# Designing a minibinder against an HxlR-like helix-turn-helix domain

The target is a bacterial HxlR-like helix-turn-helix protein, or possibly one domain of it.

Target sequence: MVVLDVLGRRGALRILWELRDGSPLTFRALQDACESNPGSLNTRLKDLRELGVVDHDDGGYRLNRGGRELLQTLHSLQAWSDRWVGSRSGKT

Its site combines a hydrophobic helical surface, including Leu4, Leu13, Trp17, Leu71, Leu74 and Leu77, with a basic patch formed by Arg9, Arg10 and Arg14. Gln78, Ser81 and Asp82 offer hydrogen bonds.

The starting binder, 86 residues long: MSEEEFEELVRLANTADAVGSFVLSLVLVSMGDERVLRYAVEQYIRAEALGIDDDPDYRGADYAYGLALMNPRYSARIRELDRELQ

The two are predicted to dock like this:
């Protein structure tokens, strides 16, 4: 399973964002936060668990170490992209 | 950017493979054009209403929505648009 294929599915990045502080969220808390129907949310969470970036235990769903590293990598790419685009506006 | 350039870039982001769609969406969000943010939110809401879950035609918009939400420069604006367009 290619990482970007999963991240491009509806709601995948939203779930990562909701879990960004490292605290677990229950299925219900994620459903409320994401405003997602339960079937769609369940499928996305299964995809993210299969990808190895989200874990599920008695406390709920959370990013594991791989998920936290992925989130940091995404932030680094966004920062690079923002600077790269900004530099094209005429600054040397 | 022109309306024609915007429409072409959106089309390319939705028809490229996952890597191409991701990279185009990342750059499009960083450009900060209001049309990109609005398009992403509109498509995100439409996909929910239609029950669309995993469709290549929505891939670019899904990336753009999520990347804008995660970007500190645009997160507040994307959430504001979400409320406005509901």
């Amino acid at each position: 399973m290619v990482v970007l294929d999963v991240l491009g599915r509806r709601g995948a990045l939203r779930i990562l964002w909701e879990l960004r502080d490292g605290s677990p969220l229950t299925f219900r808390a994620l459903q409320d936060a994401c405003e997602s129907n339960p079937g769609s949310l369940n499928t996305r969470l299964k995809d993210l668990r299969e990808l190895g970036v989200v874990d599920h235990d008695d406390g709920g769903y959370r990013l594991n170490r791989g998920g936290r590293e992925l989130l940091q990598t995404l932030h680094s790419l966004q920062a690079w992209s923002d600077r790269w685009v900004g530099s094209r506006s005429g600054k040397t | 950017m022109s309306e024609e350039e915007f429409e072409e870039l959106v089309r390319l982001a939705n028809t490229a493979d996952a890597v191409g769609s991701f990279v185009l969406s990342l750059v499009l969000v960083s450009m900060g054009d209001e049309r990109v943010l609005r398009y992403a939110v509109e498509q995100y809401i439409r996909a929910e209403a239609l029950g669309i879950d995993d469709d290549p035609d929505y891939r670019g918009a899904d990336y753009a929505y999520g990347l804008a939400l995660m970007n500190p420069r645009y997160s507040a604006r994307i959430r504001e648009l979400d409320r406005e367009l509901q």

All structures and changes in binding here are computed, not measured. Each candidate is made from, and compared with, the best design so far, called the incumbent. Edited residues always belong to the binder.

## Candidate 1

Problem: Phe22His with Leu26Ile would impair recognition of the target. True?

Solution: True; predicted recognition is greatly impaired. In helix 2, Phe22 lies against target Leu4, Leu74 and Leu77, whereas the more polar histidine reaches only Leu4. Ile26 retains target Leu77 but no longer nestles against Gln78 and Ser81. Reduced hydrophobic burial is a likely cause, though either edit could be responsible.

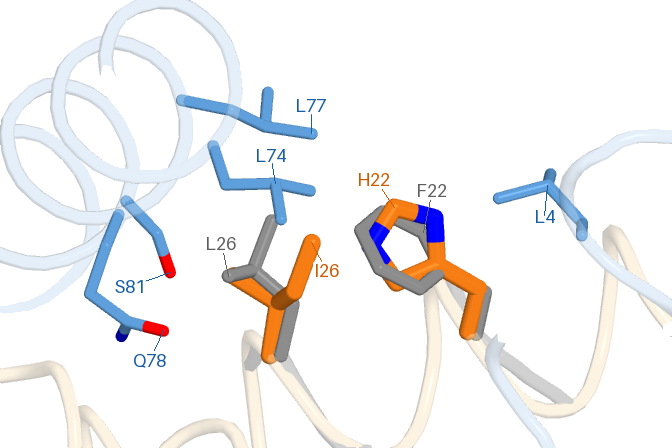
Phe22His and Leu26Ile near target Leu4, Leu74 and Leu77, with old side chains gray, new ones orange and target residues blue. Dashes in these pictures mark polar contacts in a single prediction; the description keeps to bonds found in a majority of the models.

## Candidate 2

Problem: Explain what Phe22Gln with Glu48Arg does to binding.

Solution: It severely impairs predicted binding. No reliable binding arrangement emerges, so the new contacts are unknown. Plausibly, glutamine suits the target's leucines poorly, while arginine in helix 3 replaces a salt bridge to target Arg10 with repulsion.

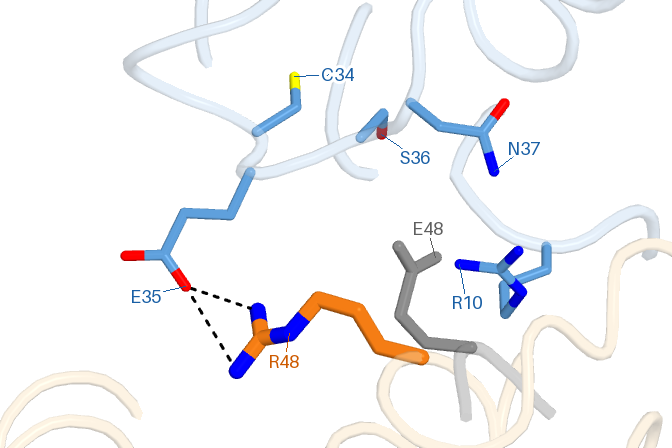
Glu48Arg beside target Arg10 and Glu35.

## Candidate 3

Problem: Would the Ala47Met, Glu48Gly variant bind more weakly than the incumbent, or more strongly?

Solution: More strongly, by prediction, and it becomes the incumbent. Met47 rests against target Arg10, which alanine only grazed, while Gly48 gives up the salt bridge to that arginine. The bridge is evidently dispensable. Removing glutamate may give Arg10 room to settle, but the pair's effects cannot be separated here.

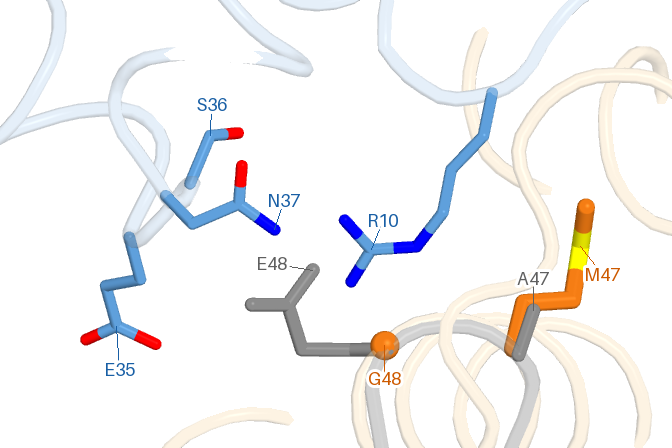
Ala47Met and Glu48Gly near target Arg10 and Glu35.

## Candidate 4

Problem: How is binding affected by Leu69Lys with Arg73Lys?

Solution: Very negatively, in the prediction. Leu69, in helix 4, covers target Arg14 and Trp17. Lysine loses Trp17 and brings a positive charge close to Arg14, whose salt bridge with binder Asp82 also disappears. Loop position 73 only brushes target Asp82 before and after, making Lys69 the likelier cause.

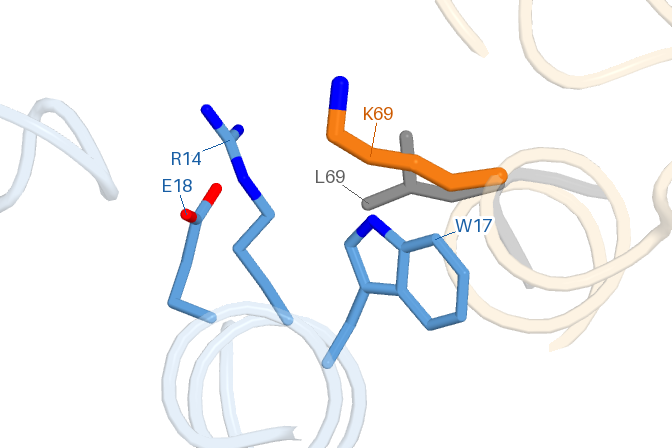
Leu69Lys beside target Arg14 and Trp17.

## Candidate 5

Problem: Phe22Tyr with Tyr44Arg would impair recognition of the target. True?

Solution: True; recognition is expected to suffer. Tyr22 retains all three target leucines. In helix 3, however, Tyr44 lay against target Arg10 and hydrogen-bonded to it through the backbone. Arg44 instead bonds to the backbone of target Cys34 and sits near Arg10 and Arg14. Repulsion is plausible, though burying the Tyr22 hydroxyl could also be costly.

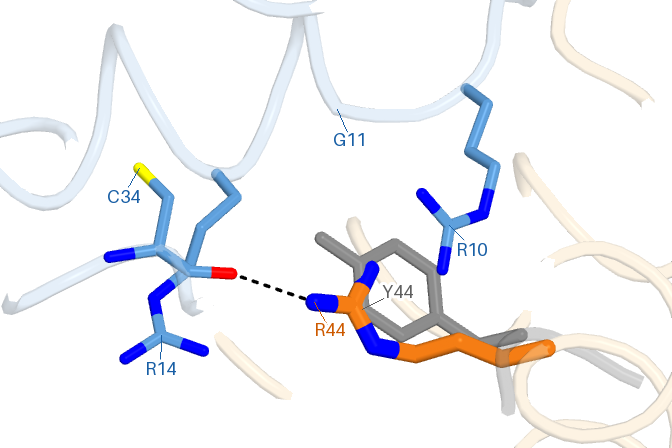
Tyr44Arg among target Arg10, Arg14 and Cys34.

## Candidate 6

Problem: Explain what Leu67Ala with Asn71Val does to binding.

Solution: It sharply reduces computed binding. Leu67, in helix 4, contacts target Gln78 and makes a backbone hydrogen bond to it; alanine hardly reaches it. Val71, in the following loop, touches Gln78 but cannot reproduce asparagine's hydrogen bond to target Asp82. New polar contacts elsewhere apparently fail to compensate.

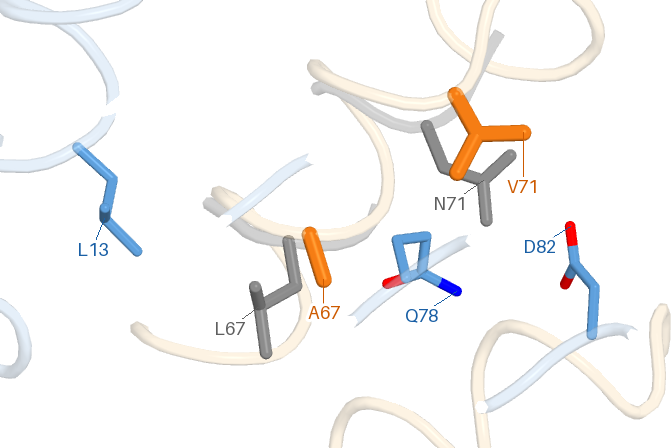
Leu67Ala and Asn71Val around target Gln78 and Asp82.

## Candidate 7

Problem: Would the Met47Glu, Asp62Asn variant bind more weakly than the incumbent, or more strongly?

Solution: More strongly, according to the model, so both edits carry forward. Glu47 lies against target Arg10 as methionine did, without a salt bridge. In helix 4, Asn62 leaves target Arg10 and shifts its hydrogen bond to the backbone of Gly8. An amide can donate to a backbone carbonyl, unlike a carboxylate, which may help, although neither edit is isolated.

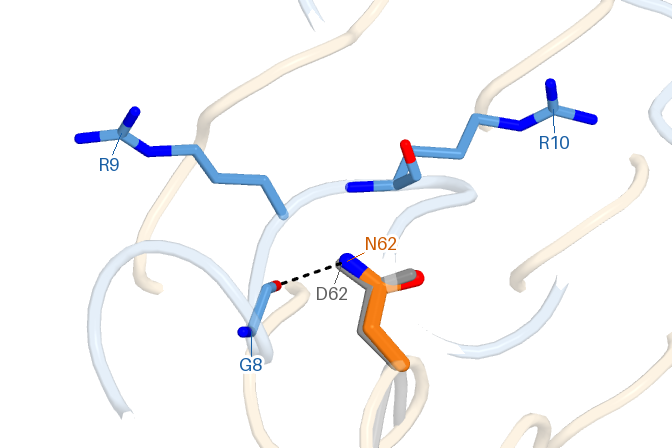
Asp62Asn beside target Gly8, Arg9 and Arg10.

## Candidate 8

Problem: How is binding affected by Met70Arg with Arg73Leu?

Solution: Negatively, and by a wide predicted margin. Met70, in helix 4, fits among target Leu13, Trp17, Leu71 and Leu74. Arginine bonds to the Leu71 backbone but loses Leu13 and Leu74, and its charge probably suits this greasy pocket badly. Leu73 forfeits only a faint contact with target Asp82.

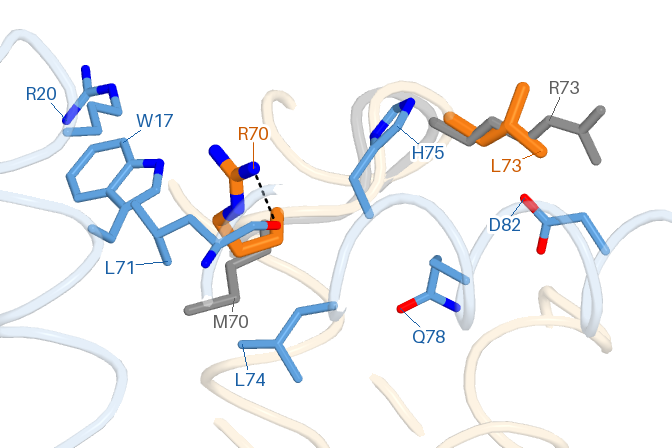
Met70Arg and Arg73Leu near target Trp17, Leu71, Leu74 and Asp82.

## Candidate 9

Problem: Val19Ile with Asp54Glu would impair recognition of the target. True?

Solution: Not true; predicted recognition stays about steady, and the incumbent remains. Ile19, in helix 2, keeps target Leu4 but loses Met1. The longer loop residue Glu54 moves its salt bridge from target Arg9 to Arg44, while approaching the like-charged target Asp47. These exchanges may roughly cancel.

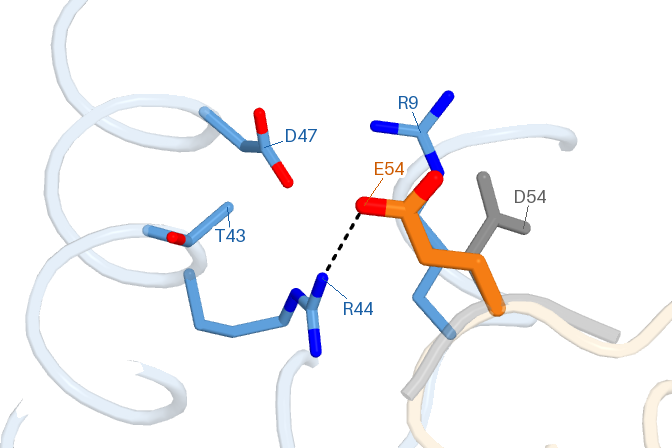
Asp54Glu among target Arg9, Arg44 and Asp47.

## Candidate 10

Problem: Explain what Pro72Ser does to binding.

Solution: It leaves modelled binding essentially unchanged and is not kept. Neither residue makes lasting contact with the target, and the loop seems to tolerate losing proline's rigidity.

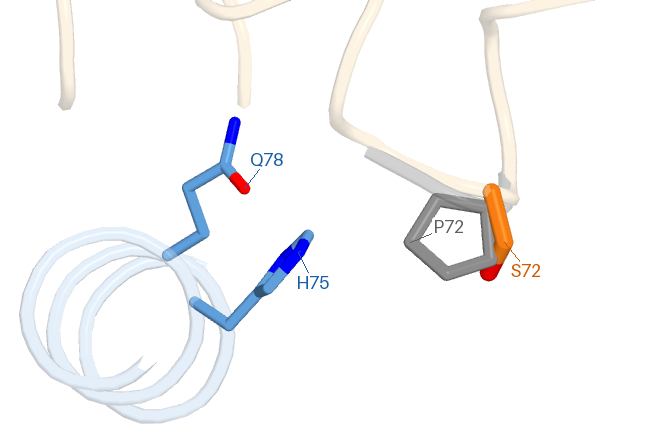
Pro72Ser with target His75 and Gln78.

## Candidate 11

Problem: Would the Glu47Ala variant bind more weakly than the incumbent, or more strongly?

Solution: More strongly, the prediction says, making it the new incumbent. The restored alanine only skims target Arg10, but binder Asn62 now contacts target Arg9 and Arg10, and binder Tyr44 trades its hydrogen bond to the backbone of target Cys34 for one to Gly11. A small side chain may let these neighbors seat more closely.

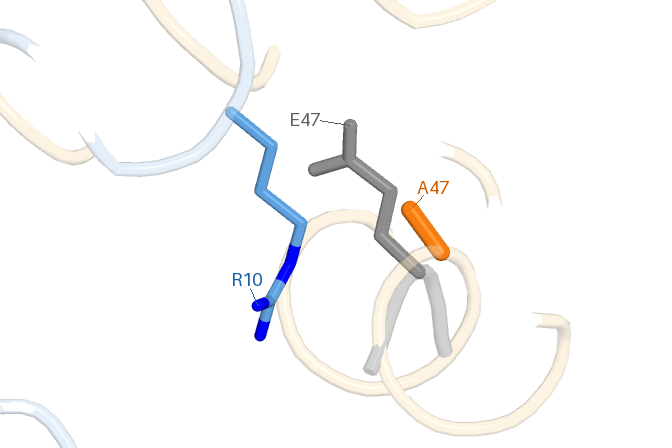
Glu47Ala beside target Arg10.

## Candidate 12

Problem: How is binding affected by Met31Phe with Asp54Asn?

Solution: Hardly at all, as computed, so neither edit stays. Phe31, in helix 2, meets target Val85 just as methionine does. Asn54 still lies against target Arg9 but loses the salt bridge, which seems to contribute little.

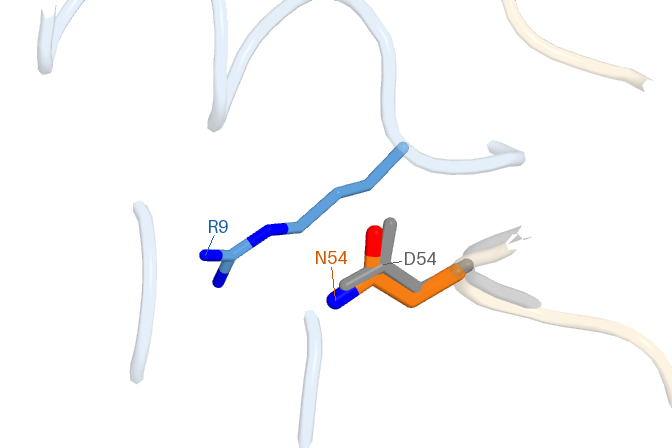
Asp54Asn beside target Arg9.

## Candidate 13

Problem: Ala47Tyr with Ser75Pro would impair recognition of the target. True?

Solution: True; the predicted loss is large. Position 47 still only grazes target Arg10, and position 75 target Trp17, so their own contacts explain little. Elsewhere, binder Tyr44 loses its bond to target Gly11, and binder Asp54 moves from target Arg9 to Arg44. Tyrosine's bulk may displace neighbors, or proline may distort helix 5.

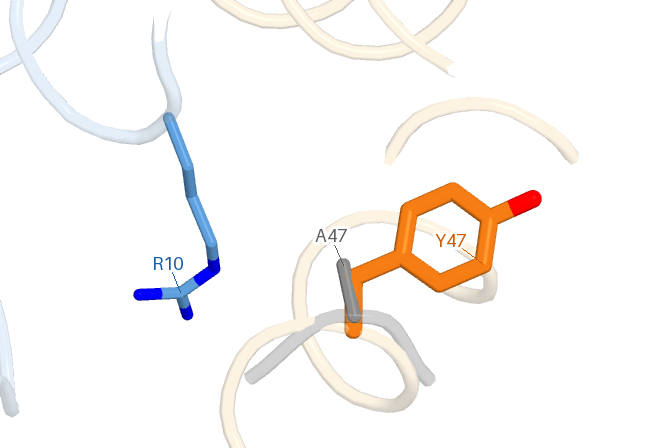
Ala47Tyr near target Arg10.

## Candidate 14

Problem: Explain what Asn71Ser does to binding.

Solution: It leaves expected binding about level and is not adopted. Serine preserves the hydrogen bond to target Asp82, while contacts along binder helix 2 rearrange. With candidate 6, this suggests that a small hydrogen-bond donor suits the position.

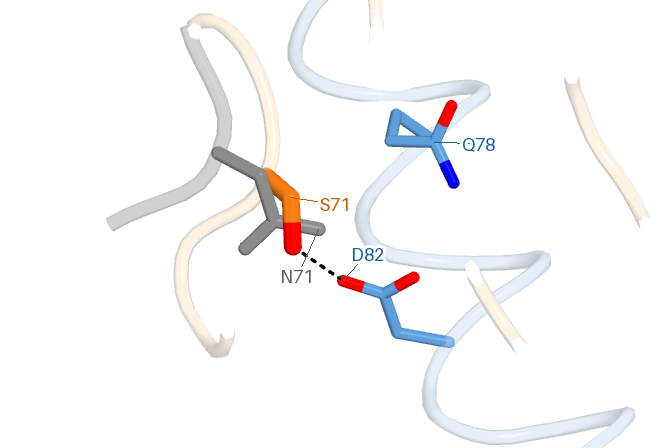
Asn71Ser beside target Gln78 and Asp82.

## Candidate 15

Problem: Would the Glu4Ala, Asp54Asn variant bind more weakly than the incumbent, or more strongly?

Solution: Probably neither; the predictions are roughly equal, and the incumbent stands. Position 4, in helix 1, has no persistent target contact either way. Asn54 again touches target Arg9 without a salt bridge, reinforcing the inference that this charge is optional.

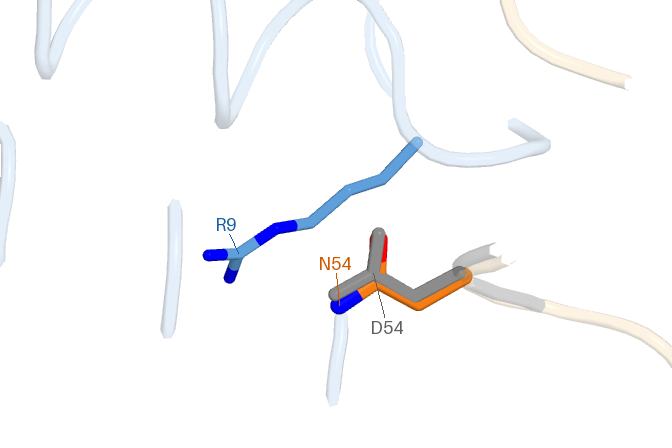
Asp54Asn next to target Arg9.

## Candidate 16

Problem: How is binding affected by Arg73Glu with Ser75Thr?

Solution: It isn't, really, in the model, and the edits are dropped. In this incumbent Arg73 forms a salt bridge with target Asp82, which glutamate abandons. Thr75 makes fuller contact with target Trp17 than serine does. Either the effects offset or both are minor, which points toward Lys69 and Arg70 as the problems in candidates 4 and 8.

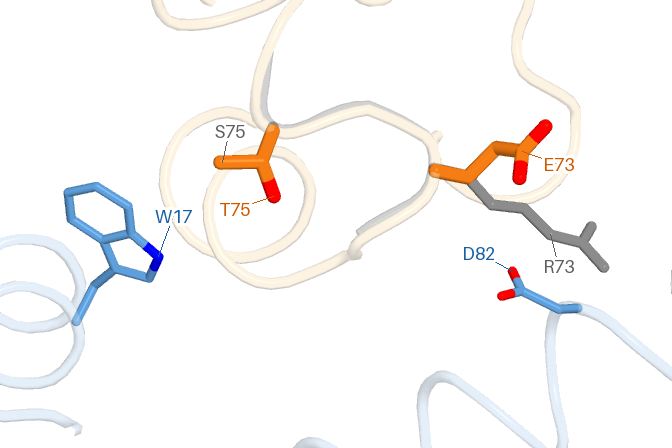
Arg73Glu and Ser75Thr with target Asp82 and Trp17.

## Candidate 17

Problem: Ile45Leu with Ser75Arg would impair recognition of the target. True?

Solution: Not true; computed recognition holds about steady, leaving the incumbent in place. Position 45, in helix 3, scarcely meets target Arg10 with either side chain. Arg75 leans on target Trp17 as binder Arg79 loses it, apparently an even exchange.

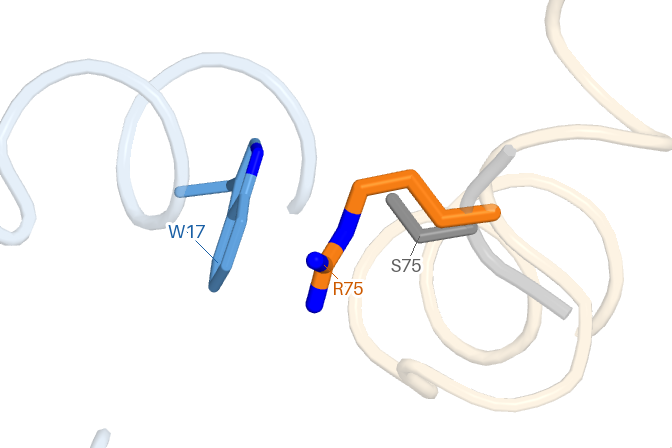
Ser75Arg beside target Trp17.

## What the target wants

The best design overall is candidate 11: MSEEEFEELVRLANTADAVGSFVLSLVLVSMGDERVLRYAVEQYIRAGALGIDDDPDYRGANYAYGLALMNPRYSARIRELDRELQ

It differs from the start only by Glu48Gly and Asp62Asn, since position 47 returns to alanine. It is predicted to bind far better, with a confidently modelled interface.

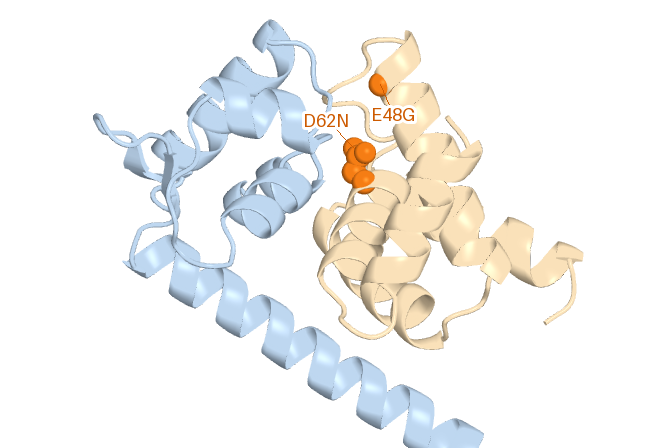
The final complex, with the target pale blue, the binder pale orange and side chains that differ from the start as orange spheres.

The predictions favor hydrophobic binder side chains over the target's helices: Phe22 and Leu26 on the patch around target Leu77, Leu67 against Gln78, Leu69 against Arg14 and Trp17, and Met70 in the pocket by Leu13 and Leu71. Most of this evidence comes from paired edits, so individual contributions remain uncertain. Hydrogen bonds from binder Ser30 and from asparagine or serine at 71 engage target Asp82.

Around the target's Gly8 to Gly11 stretch, the predictions favor close fit and backbone hydrogen bonds over added negative charge: binder Tyr44 and Asn62, with small residues at 47 and 48. Salt bridges from binder positions 54 and 73 appear optional.

The modelled results argue against histidine or glutamine at binder position 22, positive charge at 44, 48, 69 or 70, and tyrosine at 47 combined with proline at 75.